# An antibody Fv against phosphoenolpyruvate--glycerone phosphotransferase

The surface this Fv covers on phosphoenolpyruvate--glycerone phosphotransferase from Bacillales is mostly helical, with hydrophobic side chains lying among glutamates and beside a short loop. All structures and binding effects described here are computed, not measured.

Target sequence: MINLILVSHSEKLAAGLKELLAEMAPDTPVLLAAGLADGSIGTDASRIEETMNELTDDGLILTDIGSATMNAELALELYSGDRSVQFVEAPLVEGAFLAAVLSGQSKSLDEIVTGVKSEFG

Starting Fv: VH: QVQLVQSGAEVKKPGSSVKVSCKASGYTFTSYWISWVRQAPGQGLEYLGIILPLFSIANYNEKFKGRVTITADKSTSTAYMELSSLRSEDTAVYYCARAFDEFGPEKGVKYVWGQGTMVTVSS VL: DVVMTQSPLSLPVTLGQPASISCRSSQSVLSALGINYLYWFQQRPGQSPRRLIYEASNRDSGVPDRFSGSGSGTDFTLKISRVEAEDVGVYYCMQNYGLSATFGQGTKLEIK

Folding the sequences together gives this model.
Amino acid sequence: MINLILVSHSEKLAAGLKELLAEMAPDTPVLLAAGLADGSIGTDASRIEETMNELTDDGLILTDIGSATMNAELALELYSGDRSVQFVEAPLVEGAFLAAVLSGQSKSLDEIVTGVKSEFG
Amino acid sequence: QVQLVQSGAEVKKPGSSVKVSCKASGYTFTSYWISWVRQAPGQGLEYLGIILPLFSIANYNEKFKGRVTITADKSTSTAYMELSSLRSEDTAVYYCARAFDEFGPEKGVKYVWGQGTMVTVSS
Amino acid sequence: DVVMTQSPLSLPVTLGQPASISCRSSQSVLSALGINYLYWFQQRPGQSPRRLIYEASNRDSGVPDRFSGSGSGTDFTLKISRVEAEDVGVYYCMQNYGLSATFGQGTKLEIK
């Protein structure tokens, strides 16, 4: 199943969202690249890149706002692993909900990206 | 008050398709999953699939995943179930039901059934 | 596929006596939030199904208190403390965890 990577300035926000997604899409792998290493608010491209090294399948990145998106794009440019990873621009909660359900239905990365863009693009 | 009103009974020939409608009222249509269930004469309940109208996300029972299509029209608050390549064993009463909200159970929310639609498949 | 197995499938009961119906799932239906996605439905002859119990143990509004549900994870029970004539019908358990739904085979309750 396609893994989701939640990139947020807030570790607590991302963890809470993961909990909600598990109620409707319990089989969808959800990884968190949220907050700074010391637990403070922020995003870090190296933490996003490290999270991509934990993927068990291809991956889809969703971001909260602003610099989270910029750091996700930087992490994608730096990523040298063998997984296909894409970013999609969508509201984090609604986009992650839709992506998690589609991944739990065994949709391909391209199908999930298309579905999210069609709903929120 | 929450209501689900389904389209009328249909008689179909084998190999054709049927589309059953389910018009919802008395609640926020987009915020609740709608499930589709059938019951052949003298048999138990069989799940077909479910849809969240907000994003048109549908999930199907694998048994029917090549033949069933579930859709929703937000502008008319109506869900649809279409079953193709009909056979005599598809003869059943088809129900829609309002299930839970977007993120699962909600206290005090009734699981409300439509009145059922009899679909008869015969030569 | 989550398989729901009910026992018994036929339940003749004397009026005023208790009745008990077992439901077992092939996989746990208990979520990380501690919610059992397990439901009990009643279908009276000639009627649409009606939900009796949600989340394993909570009665729906208007359901008499002689109906009770219990259990967690994989093993669940519906009890009727004192069967009345209006309780005749078929009883179904249903799991609905992770957007997949599966019904048990049904238990036909009859007055003997």
């Amino acid at each position: 199943m396609i893994n989701l990577i939640l990139v947020s300035h807030s570790e607590k926000l991302a963890a809470g969202l993961k909990e909600l997604l598990a109620e409707m899409a319990p089989d969808t792998p959800v990884l968190l690249a949220a907050g700074l290493a010391d637990g403070s608010i922020g995003t870090d491209a190296s933490r996003i890149e490290e999270t991509m090294n934990e993927l068990t399948d291809d991956g889809l990145i969703l971001t909260d706002i602003g610099s989270a998106t910029m750091n996700a794009e930087l992490a994608l440019e730096l990523y040298s692993g063998d997984r296909s990873v894409q970013f999609v621009e969508a509201p984090l909660v609604e986009g992650a909900f839709l992506a998690a359900v589609l991944s739990g239905q065994s949709k391909s990365l391209d199908e999930i990206v298309t579905g999210v863009k069609s709903e929120f693009g | 008050q929450v209501q689900l009103v389904q389209s009328g009974a249909e008689v179909k020939k084998p190999g054709s398709s049927v589309k059953v409608s389910c018009k919802a009222s008395g609640y926020t249509f987009t915020s609740y999953w709608i499930s589709w269930v059938r019951q052949a004469p003298g048999q138990g309940l069989e799940y077909l699939g479910i849809i969240l109208p907000l994003f048109s996300i549908a999930n199907y029972n694998e048994k029917f995943k090549g033949r069933v299509t579930i859709t929703a029209d937000k502008s008319t608050s109506t869900a649809y179930m279409e079953l193709s390549s009909l056979r005599s064993e598809d003869t059943a009463v088809y129900y829609c039901a309002r299930a839970f909200d977007e993120f699962g159970p909600e206290k005090g929310v009734k699981y409300v059934w439509g009145q059922g639609t009899m679909v008869t498949v015969s030569s | 596929d989550v398989v729901m197995t009910q026992s018994p499938l036929s339940l003749p009961v004397t009026l005023g006596q208790p009745a008990s119906i077992s439901c077992r799932s092939s996989q746990s239906v208990l979520s990380a939030l501690g919610i059992n996605y397990l439901y009990w439905f009643q279908q009276r002859p000639g009627q649409s199904p009606r939900r009796l119990i949600y989340e394993a143990s909570n009665r729906d509004s208007g359901v008499p208190d002689r109906f009770s549900g219990s259990g967690s994870g994989t093993d669940f029970t519906l009890k009727i403390s004192r069967v009345e004539a209006e309780d005749v019908g078929v009883y179904y358990c249903m799991q609905n965890y992770g957007l997949s739904a599966t019904f048990g085979q049904g238990t036909k309750l009859e007055i003997k």

Binder residues are marked HC (heavy chain) or LC (light chain), and unmarked residues belong to the target. Numbering runs sequentially along each chain.

Initially, HC CDR2 covers the region around Phe97, Leu98 and Phe120, LC CDR1 meets Glu23, and both CDR3 loops reach Met24. Each variant is compared with the reference, the best design up to that point.

## Around Glu23, Met24 and Phe97

One would expect the variant with HC N59T and LC S31H to bind more weakly than the starting reference. Originally, HC Asn59 grazes Gln105 and LC Ser31 hydrogen-bonds to Glu23. The variant cannot be placed reliably, and this pairing alone does not show which substitution is responsible.

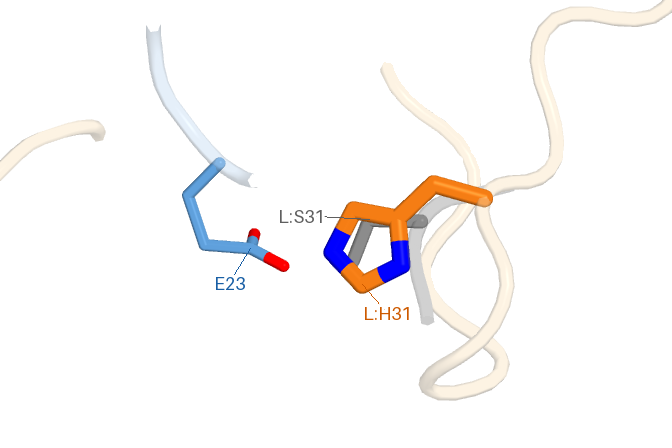
LC S31H is overlaid on the reference pose beside Glu23, with the old side chain gray, the new one orange and target residues blue. Here and below, any dashes link polar atoms that lie close in one sampled model; the text counts only contacts that most of the models share.

Grafting LC L99K onto the reference is predicted to loosen its grip greatly. LC Leu99 rests against Met24 and Val101. No dependable pose emerges for lysine, whose charge is probably costly among these nonpolar neighbors.

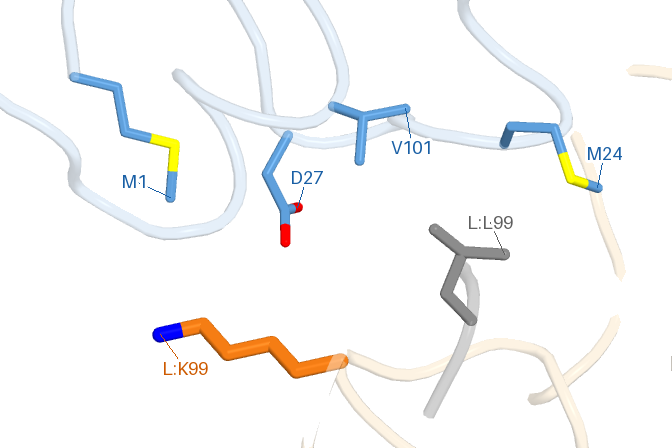
LC L99K is overlaid on the reference pose near Met24 and Val101.

The form with HC F55K and HC F100R grips far less tightly in the model. HC Phe55 lies against Glu94, Phe97, Glu119 and Phe120, while HC Phe100 covers Met24. The new geometry is uncertain, but positive charges apparently cannot replace this aromatic packing, even with glutamates nearby.

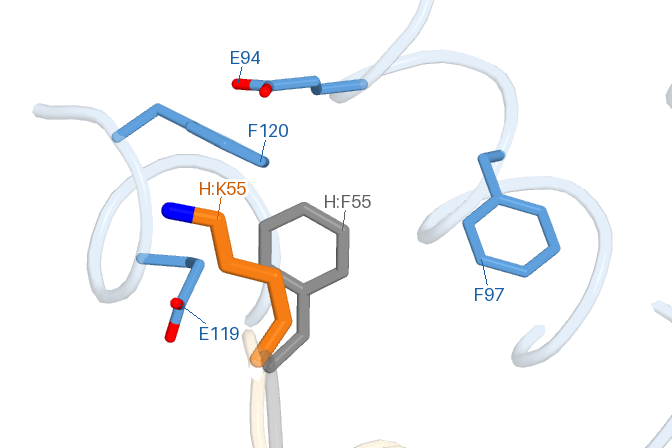
HC F55K is shown with Glu94, Phe97, Glu119 and Phe120.

The LC G98D variant would be expected to bind far more weakly. LC Gly98 skims Glu23, Met24 and Pro26. Aspartate yields no trustworthy pose; it may crowd this stretch or repel Glu23.

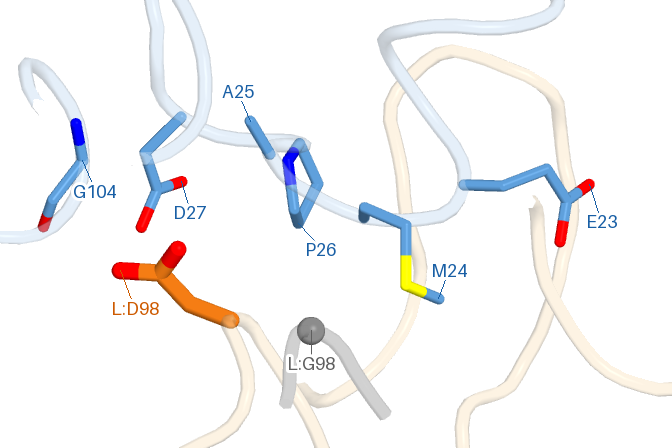
LC G98D is shown with Glu23, Met24, Pro26 and Asp27.

Introducing LC S31H alone improves the predicted grip, and this variant becomes the reference. The serine's hydrogen bond to Glu23 disappears and histidine makes no lasting target contact, but LC Tyr97 gains packing and a hydrogen bond with Asp27. The benefit may therefore be indirect, and HC N59T now looks like the liability in the earlier pair.

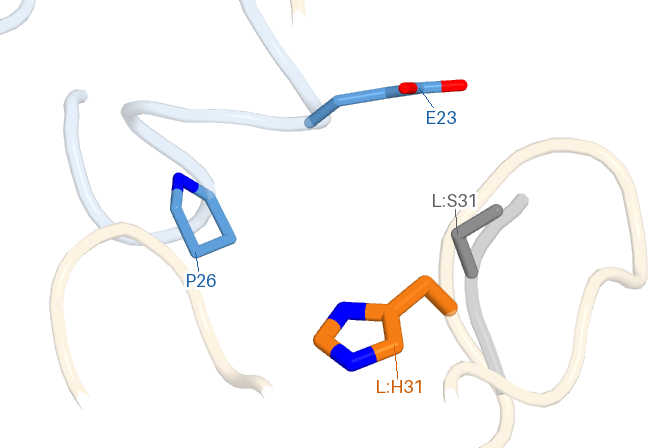
LC S31H is shown with Glu23 and Pro26.

The HC G104T form is computed to grip far less tightly. HC Gly104 sits just within reach of Glu23 and Met24. Threonine leaves the pose unresolved, perhaps because its branched side chain lacks room or disfavors the loop's backbone shape.

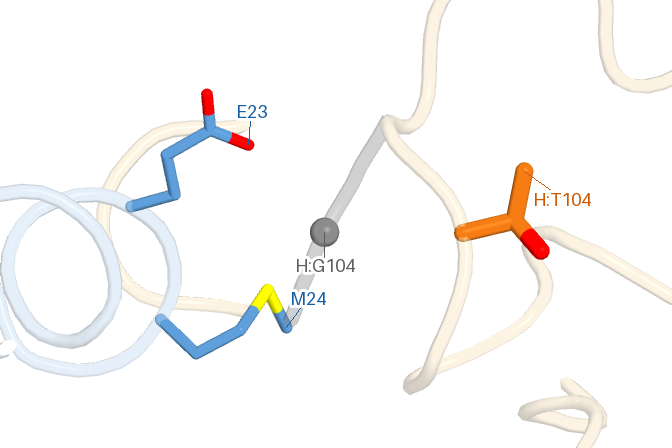
HC G104T is overlaid on the reference pose beside Glu23 and Met24.

One would expect HC G104N with LC G98D to weaken binding greatly. Both glycines lightly touch the Glu23–Met24 stretch, and no reliable arrangement emerges without them. LC G98D could account for the loss by itself, so the asparagine's effect is unknown.

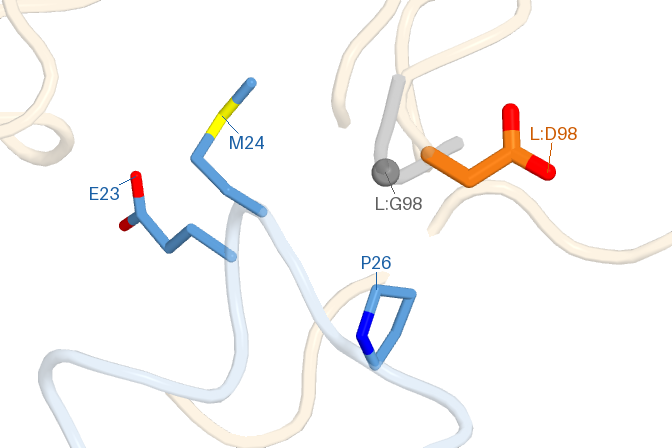
LC G98D is overlaid on the reference pose near Glu23, Met24 and Pro26.

## LC position 37 and the heavy-chain loops over Phe97

Grafting LC Y37R onto the reference leaves its predicted grip about the same, and the substitution is not retained. LC Tyr37 leans on Glu23 and hydrogen-bonds to it. Arginine keeps the packing and forms a salt bridge, apparently an even exchange.

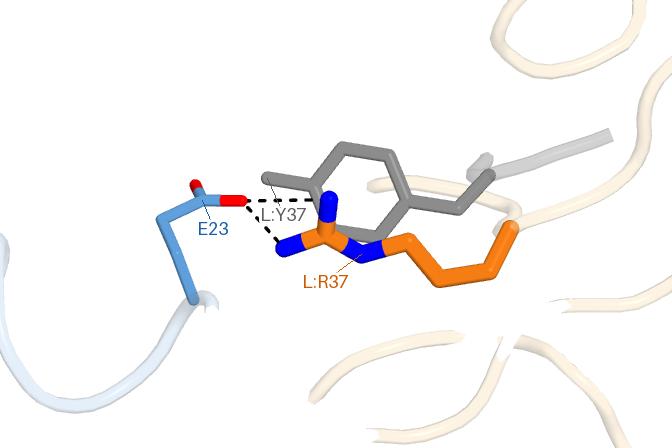
LC Y37R is shown with Glu23.

The form combining HC E102M and LC Y37R is modelled to grip more tightly and becomes the reference. HC Glu102 only brushes Met24 and Phe97, whereas methionine settles against Phe97. LC Arg37 forms its salt bridge with Glu23 and also hydrogen-bonds to that residue's backbone. Since arginine alone changes little, the gain probably depends on methionine, a flexible, nonpolar partner for an aromatic ring.

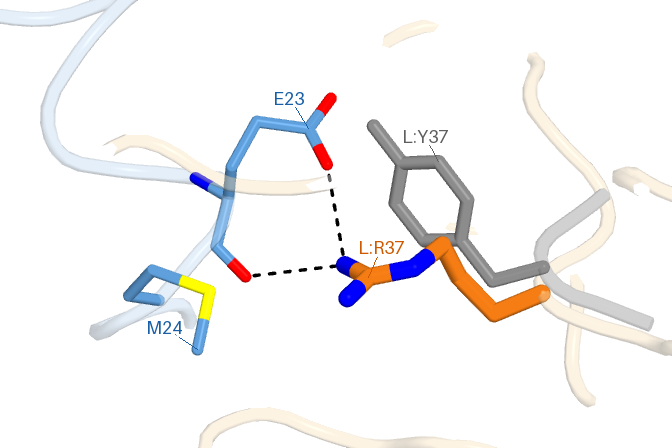
LC Y37R is shown with Glu23 and Met24.

The variant with HC F55Y and LC R37H would be expected to bind more tightly, and both substitutions are carried forward. Tyrosine preserves the phenylalanine's contacts with Phe97, Leu98, Glu119 and Phe120. Histidine replaces the arginine's salt bridge and backbone bond with a hydrogen bond to Glu23. These contacts neither explain the gain nor assign it to one substitution.

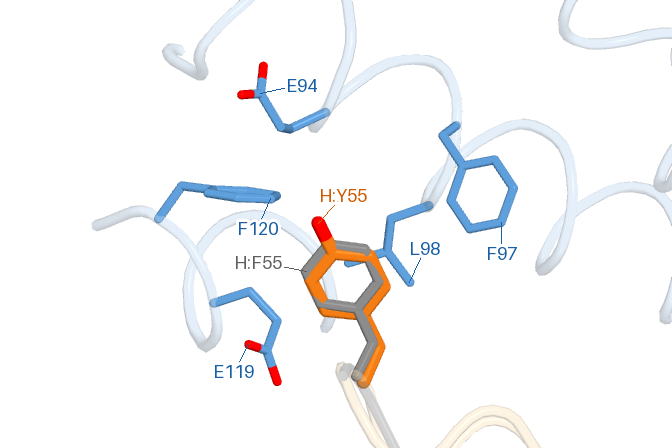
HC F55Y is shown with Phe97, Leu98, Glu119 and Phe120.

## The CDR3 loops and HC CDR2

Adding HC K107S and LC Y97L greatly loosens the computed grip. Neither side chain at HC 107 steadily engages the target. LC Tyr97 lies against Pro26 and Asp27 and hydrogen-bonds to the latter, while leucine scarcely reaches Pro26. LC His37 also loses its hydrogen bond, and LC Glu55 comes near the like-charged Glu23. Removing the tyrosine is a plausible cause, although it is not isolated.

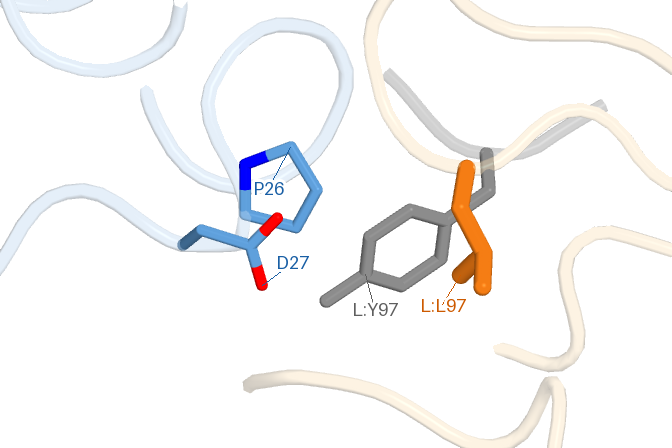
LC Y97L is shown with Pro26 and Asp27.

The form with HC Y55R and LC L99D is predicted to grip far less tightly. HC Tyr55 covers the Phe97 patch, and LC Leu99 now contacts Met24 and Gln105. The variant's placement is uncertain, but the loss fits the earlier results with charges at these positions.

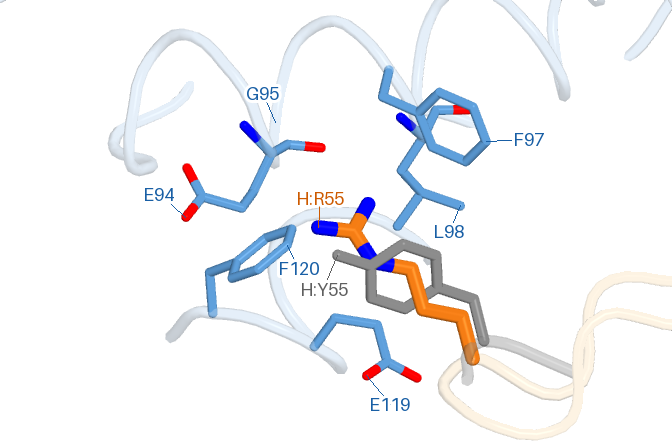
HC Y55R is overlaid on the reference pose near Phe97, Leu98, Glu119 and Phe120.

One would expect far weaker binding from the variant with HC L52W and LC Y97L. In the reference, HC Leu52 meets Phe97, and LC Tyr97 holds Pro26 and Asp27. The variant has no convincing pose. Tryptophan may be too bulky, but its effect cannot be separated from that of losing the tyrosine.

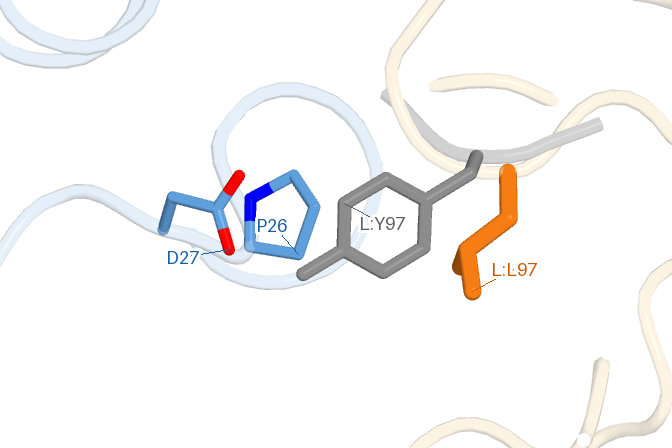
LC Y97L is overlaid on the reference pose beside Pro26 and Asp27.

## Gln105 and the neighboring hydrophobic patch

Grafting HC N59Y onto the reference sharply loosens its modelled grip. HC Asn59 by now hydrogen-bonds to Gln105, which tyrosine merely grazes. LC Leu99 loses its contact with Gln105, and LC Glu55 approaches Glu23. Together with the threonine result, this suggests that asparagine's particular length and amide group suit the site.

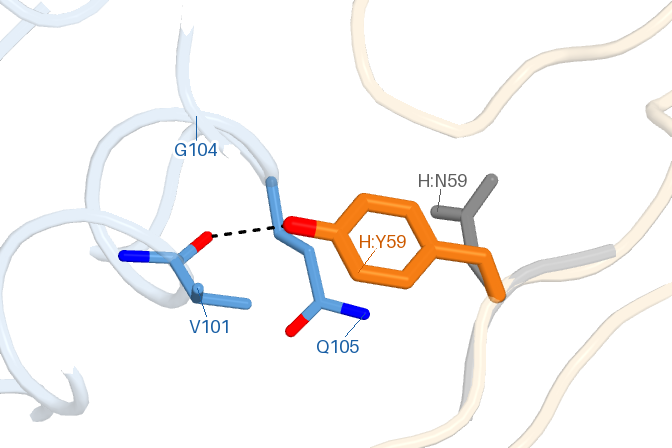
HC N59Y is shown with Val101, Gly104 and Gln105.

The form with HC M102W and LC H37N is expected to grip less tightly. Tryptophan meets Phe97 as methionine does, but asparagine hardly reaches Glu23 and loses the histidine's hydrogen bond. LC Leu99 also parts from Met24. Either substitution could contribute.

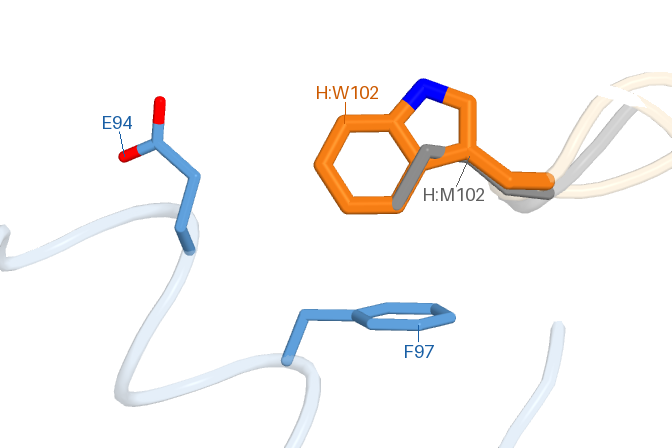
HC M102W is shown with Glu94 and Phe97.

One would expect the HC Y55N variant to bind far more weakly. Asparagine retains contact with Leu98 and Glu119 but gives up Phe97 and Phe120, suggesting that packing between aromatic rings matters here. Farther away, LC His37 loses its hydrogen bond to Glu23, and LC Leu99 leaves Gln105.

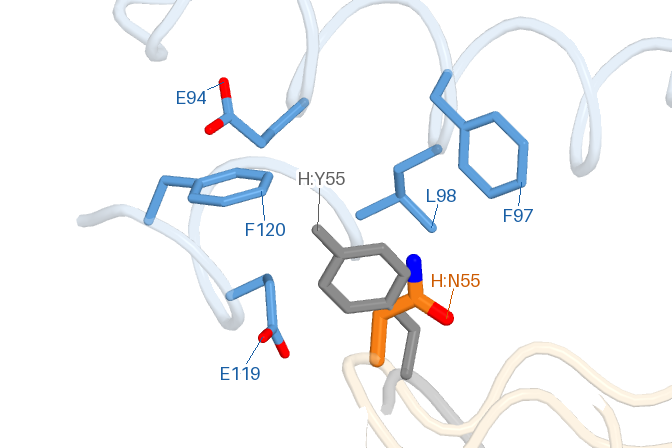
HC Y55N is shown with Phe97, Leu98, Glu119 and Phe120.

## The whole interface

The best design carries HC F55Y, HC E102M, LC S31H and LC Y37H relative to the start. It is predicted to bind far more tightly than the starting Fv, and its interface is modelled with confidence.

Final Fv: VH: QVQLVQSGAEVKKPGSSVKVSCKASGYTFTSYWISWVRQAPGQGLEYLGIILPLYSIANYNEKFKGRVTITADKSTSTAYMELSSLRSEDTAVYYCARAFDMFGPEKGVKYVWGQGTMVTVSS VL: DVVMTQSPLSLPVTLGQPASISCRSSQSVLHALGINHLYWFQQRPGQSPRRLIYEASNRDSGVPDRFSGSGSGTDFTLKISRVEAEDVGVYYCMQNYGLSATFGQGTKLEIK

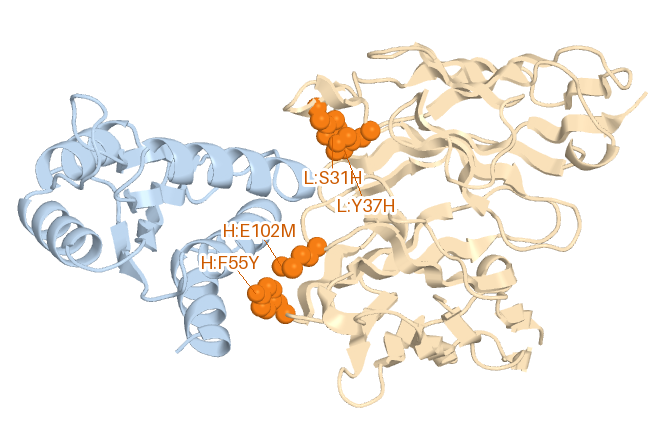
The final complex shows the target in pale blue and the binder in pale orange, with side chains that differ from the start as orange spheres.

The predictions favor a largely nonpolar cover for the Phe97 patch: an aromatic ring at HC 55 and methionine at HC 102, alongside HC Leu52, HC Ile57 and HC Phe103. Met24 likewise takes hydrophobic partners, HC Trp33 and LC Leu99. Around this packing, the favored design places hydrogen bonds from HC Asn59 to Gln105, LC Tyr97 to Asp27 and LC His37 to Glu23, where a salt bridge offers no evident advantage. Histidine at LC 31 appears to help indirectly.

The predictions argue against charges at HC 55 or LC 99, against giving up the ring at HC 55 or the amide at HC 59, and against enlarging HC Gly104 or LC Gly98. Replacing LC Tyr97 also looks unfavorable, although that evidence comes only from paired substitutions.